The target is a thioesterase domain-containing protein from Pucciniales.

Target sequence: MKILSARPDGLIHARLPITNHNLNRLGSVHGGLISSIIDTCGSLSLSAKGLWMTGVSTDIHVSYLRPAGKEGSSIDIEAKVESMGKTLAYTSVFLRDPVTGKLLARGSHTKFIAPSVGHSMNVKFDETGENIIEGKMPNDVDIKN

Starting minibinder sequence: DDDDDDEEIIILLFSAIFIIELLADLRKNPNKNSNISPKMRVQILYGLYQMLKEIEKVLEKNPDAKEYFYEFIQEALSQ

Predicted structure:
């Protein structure tokens, strides 16, 4: 899986190549894998908005609309923050066929973020996402290990 | 009792694999991803690391899940 873009408003685009390791016995992407994509990419949306920790998942809802993927193809993933309050954050994740654009699955992800709100380790990006205007960015040495 | 835990553990194991793959990919290309700024990349790496640590904490409560987690990690790192 690769992250293609990450915006400071929390918009994440990613792509997952489909291999035989991702498929269930019916030749479809495993439902647990889809739930994991929603969990991970929804959390990344909160990281992109500058939260030092993305909180604890309280609820994940998944709608399976079409058979997802086949070996040799990819899945396009779009994650975004729908709302972020003082206690809870709501994210949406959409899985699409990169060739047809059709929606394969969608999910919502509710995170308990109260411990992260107002935390001194949070950062705030400018509108371009290129600069930190508030907070302290961890350096590469702190995250290497 | 274990039914809900088994489903949650499977999701966590898939998530751990994704997090490890994302960490590896972002570290390989620190300056060549035109759609992720250098500072945003560091923030995302930090977020991924924190997510992995949270998964590890959950797995400490479940020794069977911890064993599966290490098997996935060893397999992923061997590639």
């Amino acid at each position: 899986m690769k992250i293609l873009s990450a915006r400071p408003d929390g918009l994440i685009h990613a792509r997952l190549p489909i291999t035989n390791h991702n498929l269930n016995r019916l030749g479809s992407v495993h439902g647990g894998l889809i739930s994991s994509i929603i969990d991970t990419c929804g959390s990344l949306s909160l990281s992109a908005k500058g939260l030092w920790m993305t909180g604890v998942s309280t609820d994940i809802h998944v709608s399976y609309l079409r058979p997802a993927g086949k070996e040799g193809s990819s899945i396009d993933i779009e994650a975004k923050v729908e709302s972020m309050g003082k206690t809870l954050a709501y994210t949406s994740v959409f899985l699409r066929d990169p060739v047809t654009g059709k929606l394969l699955a969608r999910g919502s992800h509710t995170k308990f973020i109260a411990p992260s709100v107002g935390h001194s380790m949070n950062v705030k990006f400018d509108e371009t996402g290129e600069n930190i205007i508030e907070g302290k960015m961890p350096n590469d040495v702190d995250i290497k290990n | 009792d274990d039914d809900d835990d088994d489903e949650e553990i499977i999701i966590l194991l898939f998530s751990a694999i994704f997090i490890i793959e994302l960490l590896a990919d972002l570290r390989k290309n620190p300056n060549k991803n035109s759609n992720i700024s250098p500072k945003m990349r560091v923030q995302i790496l930090y977020g991924l690391y924190q997510m992995l640590k949270e998964i590890e904490k959950v797995l400490e409560k479940n020794p069977d899940a911890k064993e599966y987690f290490y098997e996935f990690i060893q397999e992923a790192l061997s590639q």

All structures and binding effects described here are computed predictions, and none has been measured.

## Step 1

Compared with the starting design, which is the first baseline, the binder carrying F14L+N33R+I44V shows no appreciable change in predicted affinity. In the binder's first helix, Leu14 keeps the contact that Phe14 made with target Gly32 but exchanges Leu33 for Leu26. In the following loop, Arg33 brings a positive charge near target Lys2. In the second helix, Val44 only grazes the surface, whereas Ile44 rested against target Ala6 and Ala48. The replacements are not kept.

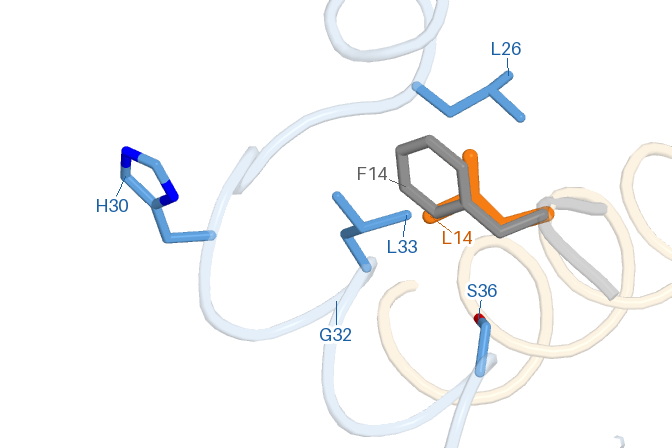
F14L beside target Leu26, Gly32 and Leu33, with the old side chain in gray, the new one in orange and target residues in blue. Only one of the repeated predictions is pictured each time, with dashes for its possible hydrogen bonds; the description keeps to bonds found in a majority of the models.

## Step 2

The N31D+Q43F+G47P variant is predicted to associate with the target more readily than the baseline does. Binder Gln43, in the second helix, hydrogen-bonded to the backbone of target Ser47 and Leu51. Phe43 gives up these bonds for broad contact with target Gly50, Leu51, Trp52, Val123, Phe125, Met137 and Pro138, a largely nonpolar pocket that suits an aromatic ring. Binder Pro47 adds contact with target Ser47 and Trp52 where glycine offered little, while loop position 31 makes no steady contact before or after. Better burial of nonpolar surface probably explains the gain, although no replacement is isolated. This variant becomes the baseline.

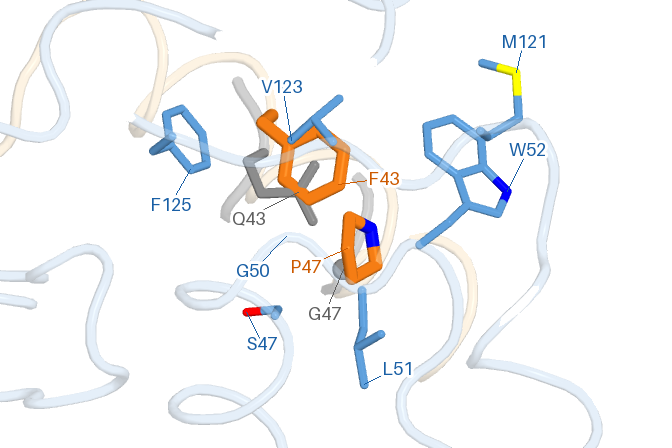
Q43F and G47P among target Ser47, Leu51, Trp52, Val123 and Phe125.

## Step 3

For I36K+S37P+Y46F, predicted binding moves downward. Binder Ile36 lay across Ile3, Ser5 and Ala6 of a target strand, and the charged Lys36 makes no steady contact. Pro37 loses both the hydrogen bond from Ser37 to the target Gly129 backbone and the contact with Glu130. Binder Phe46 retains the tyrosine's contacts with target Trp52 and Pro138 and adds Ile143, so the loosened loop is the likelier cause. The baseline is retained.

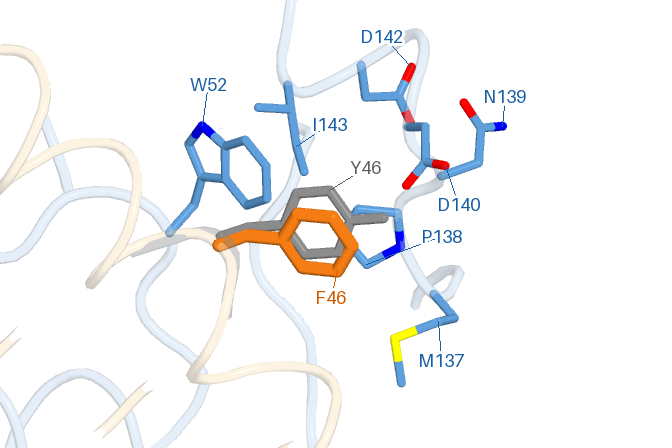
Y46F near target Trp52, Pro138 and Ile143.

## Step 4

In the calculations, I36L+S37A+E75K leaves binding essentially unchanged. Binder Leu36 covers the same strand residues as isoleucine. Ala37 stays against target Glu130 without the hydrogen bond to Gly129, suggesting that this bond is dispensable here. In the binder's third helix, Lys75 loses only a marginal contact with target His21. Nothing is carried forward.

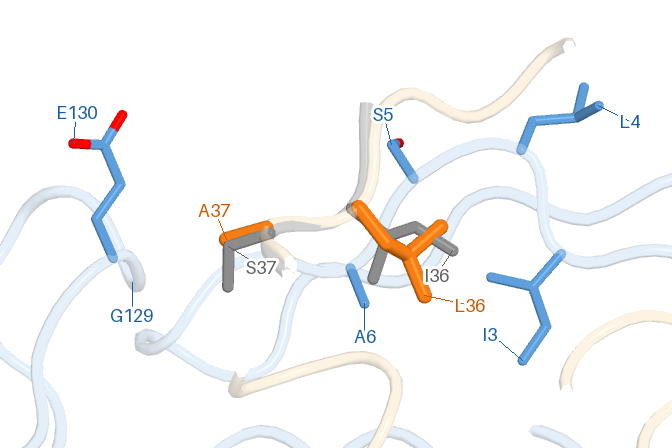
I36L and S37A with target Ile3, Ser5, Ala6, Gly129 and Glu130.

## Step 5

Relative to the baseline, the binder carrying L22M+D25Q+Y46H gains predicted affinity. In the first helix, Met22 keeps target Met1 and Ile3 and trades Lys2 for the nonpolar Leu44. Binder Gln25, longer than aspartate, still meets target Lys2 and now hydrogen-bonds to the Ile3 backbone. Binder His46 remains against target Trp52, bonds to its backbone and exchanges Pro138 for Ile143. Pairing with backbone groups while preserving nonpolar contact plausibly accounts for the gain. All three replacements enter the baseline.

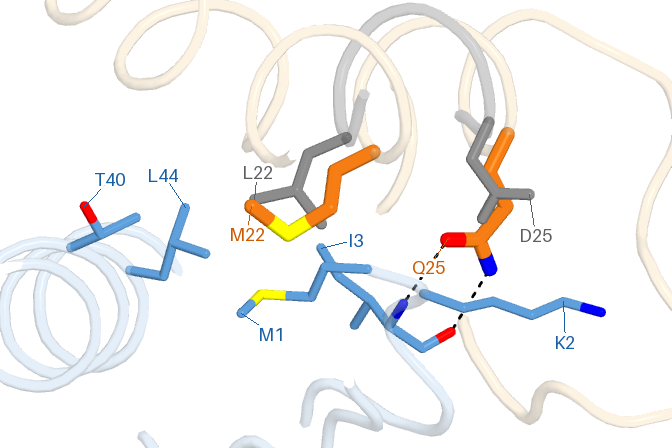
L22M and D25Q beside target Met1, Lys2, Ile3 and Leu44.

## Step 6

The E21N+S37Q+M40E variant is expected to bind less readily than the baseline. Binder Asn21, shorter than glutamate, loses the hydrogen bond to the target Met1 backbone, and Gln37 disengages from target Gly129 and Glu130. Early in the binder's second helix, Met40 nestled among target Ala6, Pro8, Ala48 and Phe125, but Glu40 retains only Pro8. A carboxylate is probably a poor match for this nonpolar patch, though each replacement removes contacts. The variant is dropped.

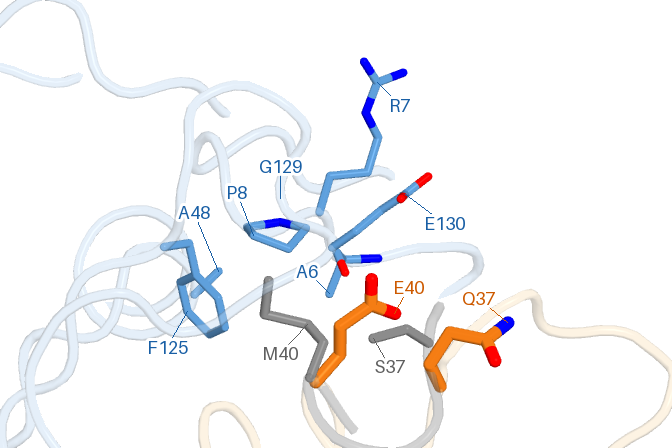
M40E and S37Q near target Ala6, Pro8, Ala48, Phe125, Gly129 and Glu130.

## Step 7

With I19M+F43K+Y49L, the direction of predicted binding is sharply downward. Binder Lys43 hydrogen-bonds to the backbone of target Met121 and Lys136 but abandons the ring's contacts with Ser47, Gly50, Leu51 and Trp52. Binder Met19 gains target Thr40, while Leu49 keeps Ile143 and loses Lys144. Replacing the pocket's aromatic occupant with a charged chain is likely the main cost, one that the new bonds do not repay. The baseline stands.

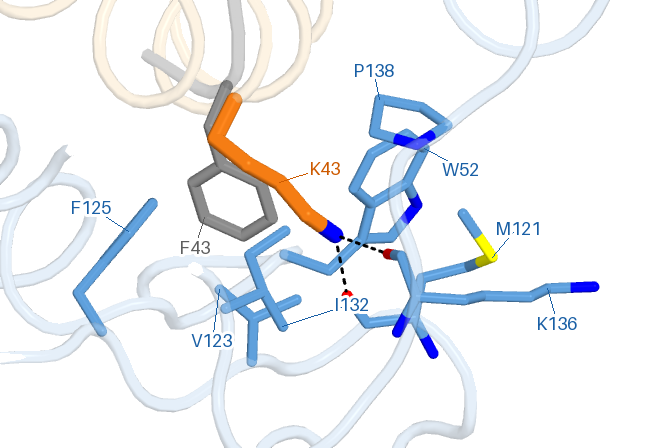
F43K among target Trp52, Met121, Val123, Phe125, Lys136 and Pro138.

## Step 8

S37H+M40Q+H46L is predicted to weaken binding greatly. Binder His37 shifts its hydrogen bond from target Gly129 to the Thr128 backbone. Gln40 bonds to the backbone of target Arg7 and Ala48 but loses methionine's packing against Ala6 and Ala48. Binder Leu46 still meets target Trp52 and Ile143, yet cannot form the histidine's hydrogen bond. The outcome suggests that position 40 needs a nonpolar side chain, that position 46 benefits from a polar ring, or both. None of the replacements is adopted.

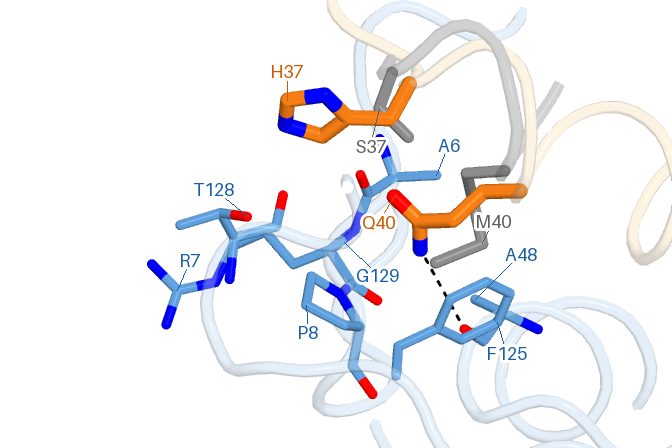
M40Q and S37H with target Arg7, Pro8, Ala48, Phe125, Thr128 and Gly129.

## Step 9

Against the baseline, the binder carrying E21I+S37A+Y49R shows a large loss of predicted affinity. Ile21 has no polar group to bond with the target Met1 backbone. Binder Arg49 only brushes target Ile143, whereas tyrosine lay against both Ile143 and Lys144. Ala37 stays beside target Gly129 and Glu130 and was tolerated on the earlier baseline in step 4, which points toward positions 21 and 49. The baseline is unchanged.

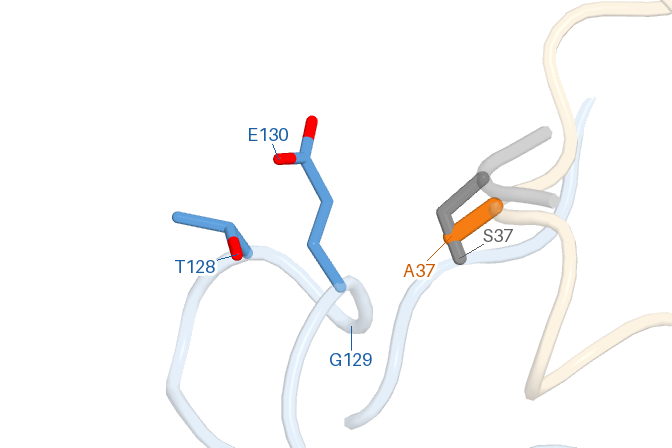
S37A next to target Thr128, Gly129 and Glu130.

## Step 10

The F14Q+S15E+K53E variant is modelled to bind about as readily as the baseline. Binder Gln14 stays against target His21 and Leu33 and adds hydrogen bonds to Asn22 and the His21 backbone. Glu15 moves the serine's hydrogen bond from target Ser36 to Thr40. Binder Glu53 loses the lysine's bond to the target Lys144 backbone. These changes may be minor or may cancel, and they are not kept.

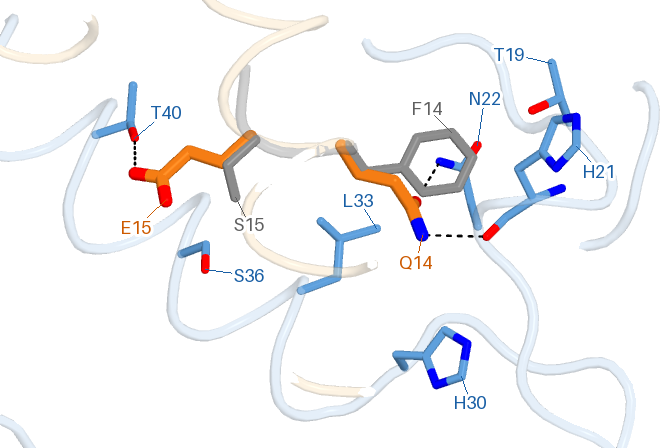
F14Q and S15E near target His21, Asn22, Leu33, Ser36 and Thr40.

## Step 11

For I44P+M51Q+K53E, the computed effect on binding is downward. Binder Pro44 keeps little of the isoleucine's contact with target Ser47, and neighboring Phe43 and Pro47 also lose that residue. Binder Gln51 replaces packing against target Thr40 with a hydrogen bond, and Glu53 again disengages. Since K53E was tolerated in step 10, a plausible cause is that proline, lacking a backbone NH, distorts the helix beside Phe43. The variant is set aside.

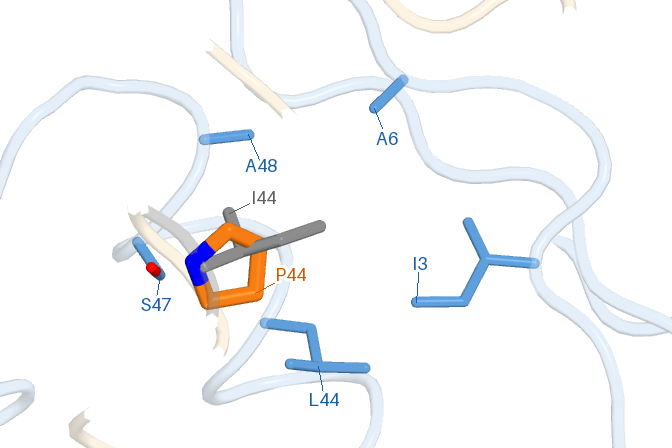
I44P facing target Leu44, Ser47 and Ala48.

## Step 12

E7R+F14Q+Y49E is predicted to leave binding about the same. Binder Arg7 loses a faint contact with target His30, and Gln14 again bonds to the His21 backbone. Binder Glu49 gives up target Ile143 and Lys144 entirely, so the tyrosine's packing appears nonessential. Its loss alone is therefore unlikely to explain steps 7 and 9. The baseline carries on.

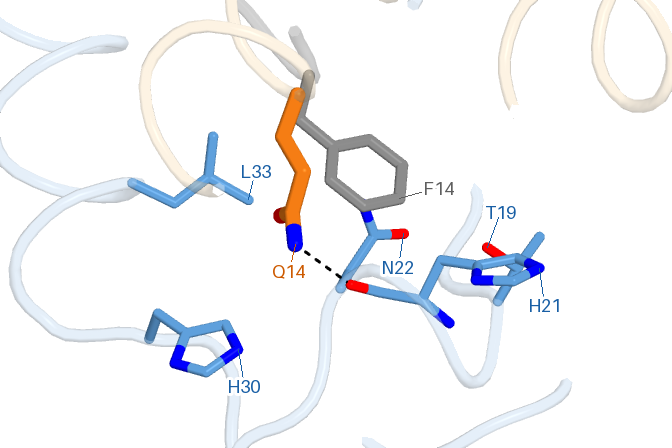
F14Q beside target His21, Asn22 and Leu33.

## Step 13

Compared with the baseline, the binder carrying E7L+F14T+M51S shows little change in predicted affinity. Leu7 settles against target His30, the small Thr14 retains only target Leu33, and Ser51 no longer reaches target Thr40. Neither position 14 nor position 51 seems to require a large side chain, although Leu7 may compensate. These replacements are not retained.

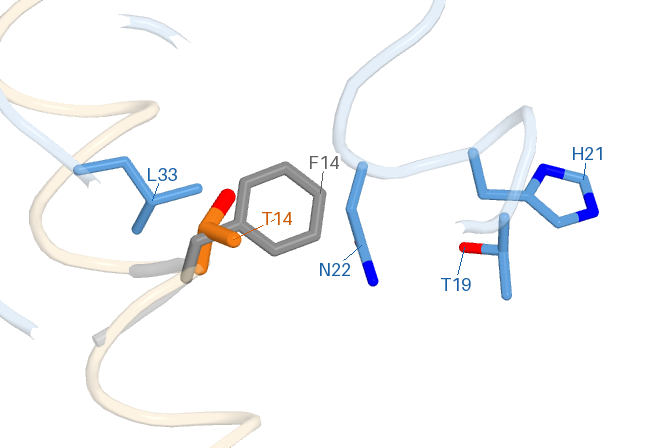
F14T with target His21, Asn22 and Leu33.

## Step 14

The L12K+S15Q+Q25N variant is expected to associate about as readily as the baseline. Binder position 12 makes no steady contact in either form, and Gln15 bonds to target Thr40 instead of Ser36. The shorter Asn25 keeps target Lys2 but loses Ile3 and its backbone bond. New backbone pairing of binder Met22 with target Met1, and of binder Asn35 with target Ala6, may offset that loss. The baseline stays.

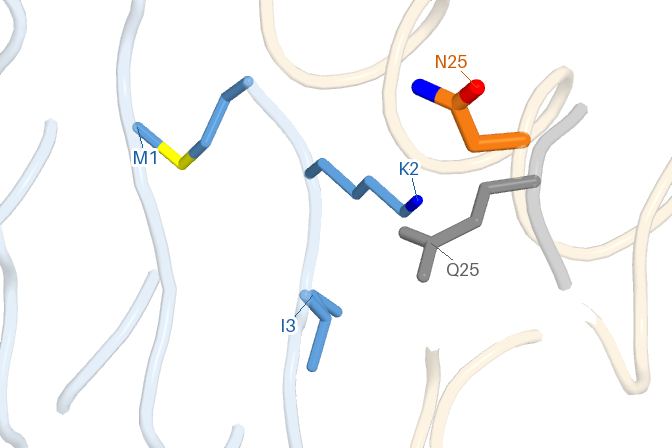
Q25N alongside target Met1, Lys2 and Ile3.

## Step 15

With F14Y+M22K+S34L, predicted binding shifts downward. Binder Tyr14 bonds to the target His21 backbone, and loop residue Leu34 only skims target Leu4, which serine contacted steadily. Binder Lys22 preserves methionine's contacts and bonds to target Thr40, but places a charge among Met1, Ile3 and Leu44. The contacts alone do not explain the loss, though shielding that charge from water may be costly. The variant is discarded.

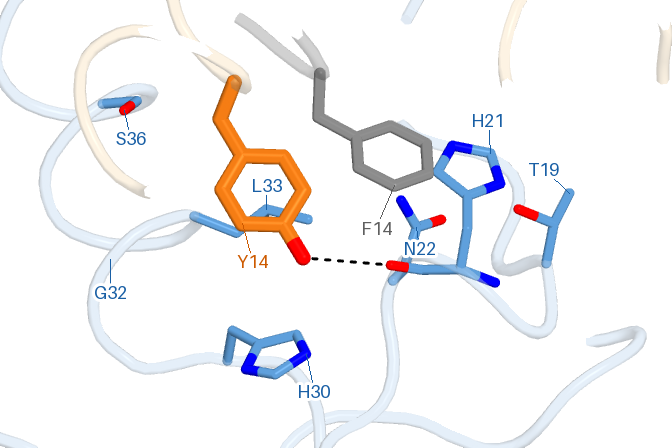
F14Y near target His21, Asn22, His30 and Leu33.

## Step 16

In the calculations, F14H+F18N+N33E strengthens binding. Binder Glu33 forms salt bridges with target Lys2 and Arg15, where asparagine made only glancing contact. His14 stays against target His21 and Leu33 and bonds to the His21 backbone. Binder Asn18 keeps target Met1 but surrenders Leu33 and Ile37. Similar bonds from position 14 accompanied no gain in steps 10, 12 and 15, so charge pairing is the likeliest contributor, though it is not isolated. This variant becomes the baseline.

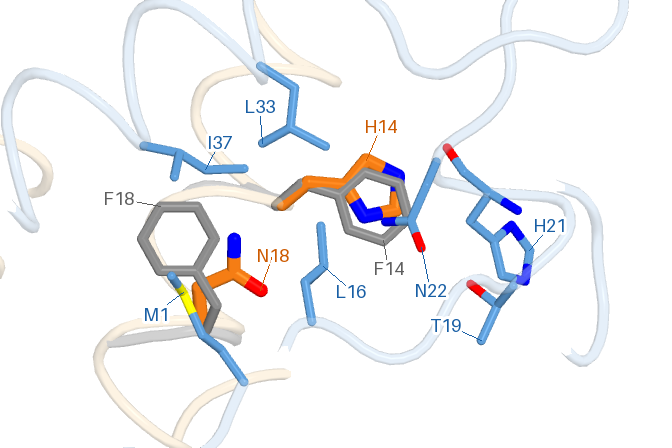
F18N and F14H among target Met1, His21, Leu33 and Ile37.

## Final design and target preferences

The best design combines the replacements of steps 2, 5 and 16. It is predicted to bind far better than the starting design, with a confidently modelled interface.

Final sequence: DDDDDDEEIIILLHSAINIIEMLAQLRKNPDKESNISPKMRVFILHPLYQMLKEIEKVLEKNPDAKEYFYEFIQEALSQ

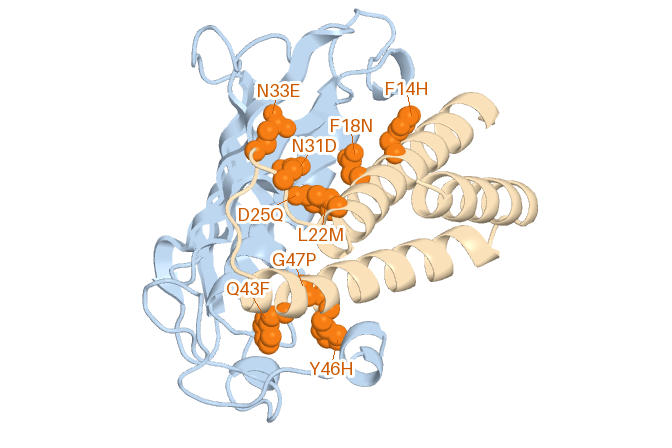
The final complex, with the target in pale blue, the binder in pale orange and side chains that differ from the start as orange spheres.

Because replacements were always made in groups, preferences at single positions are inferences. The predictions favor a nonpolar core on the binder's second helix: an aromatic Phe43 in the pocket lined by target Leu51, Trp52, Val123, Phe125 and Pro138, Met40 against target Ala6, Pro8 and Ala48, and Pro47 against target Ser47. Along the target's N-terminal strand, they favor methionine or leucine at binder position 22 and isoleucine or leucine at 36.

Around this core, the predictions favor side chains that bond to the target backbone, notably binder Glu21 with Met1 and His46 with Trp52, while the bonds from Gln25 and Ser37 appear more expendable. They also favor an acidic loop, with binder Glu33 pairing with target Lys2 and Arg15, and binder Asp31 joining it at Lys2 in the final model. Binder positions 7, 12, 14, 15, 51 and 53 appear comparatively tolerant, and position 18 need not be aromatic.

The predictions argue against lysine at binder positions 22, 36 or 43, polar side chains at 40, proline at 37 or 44, and loss of the hydrogen bonds from 21 or 46. Additional hydrogen bonds do not appear to make up for lost nonpolar packing in the core.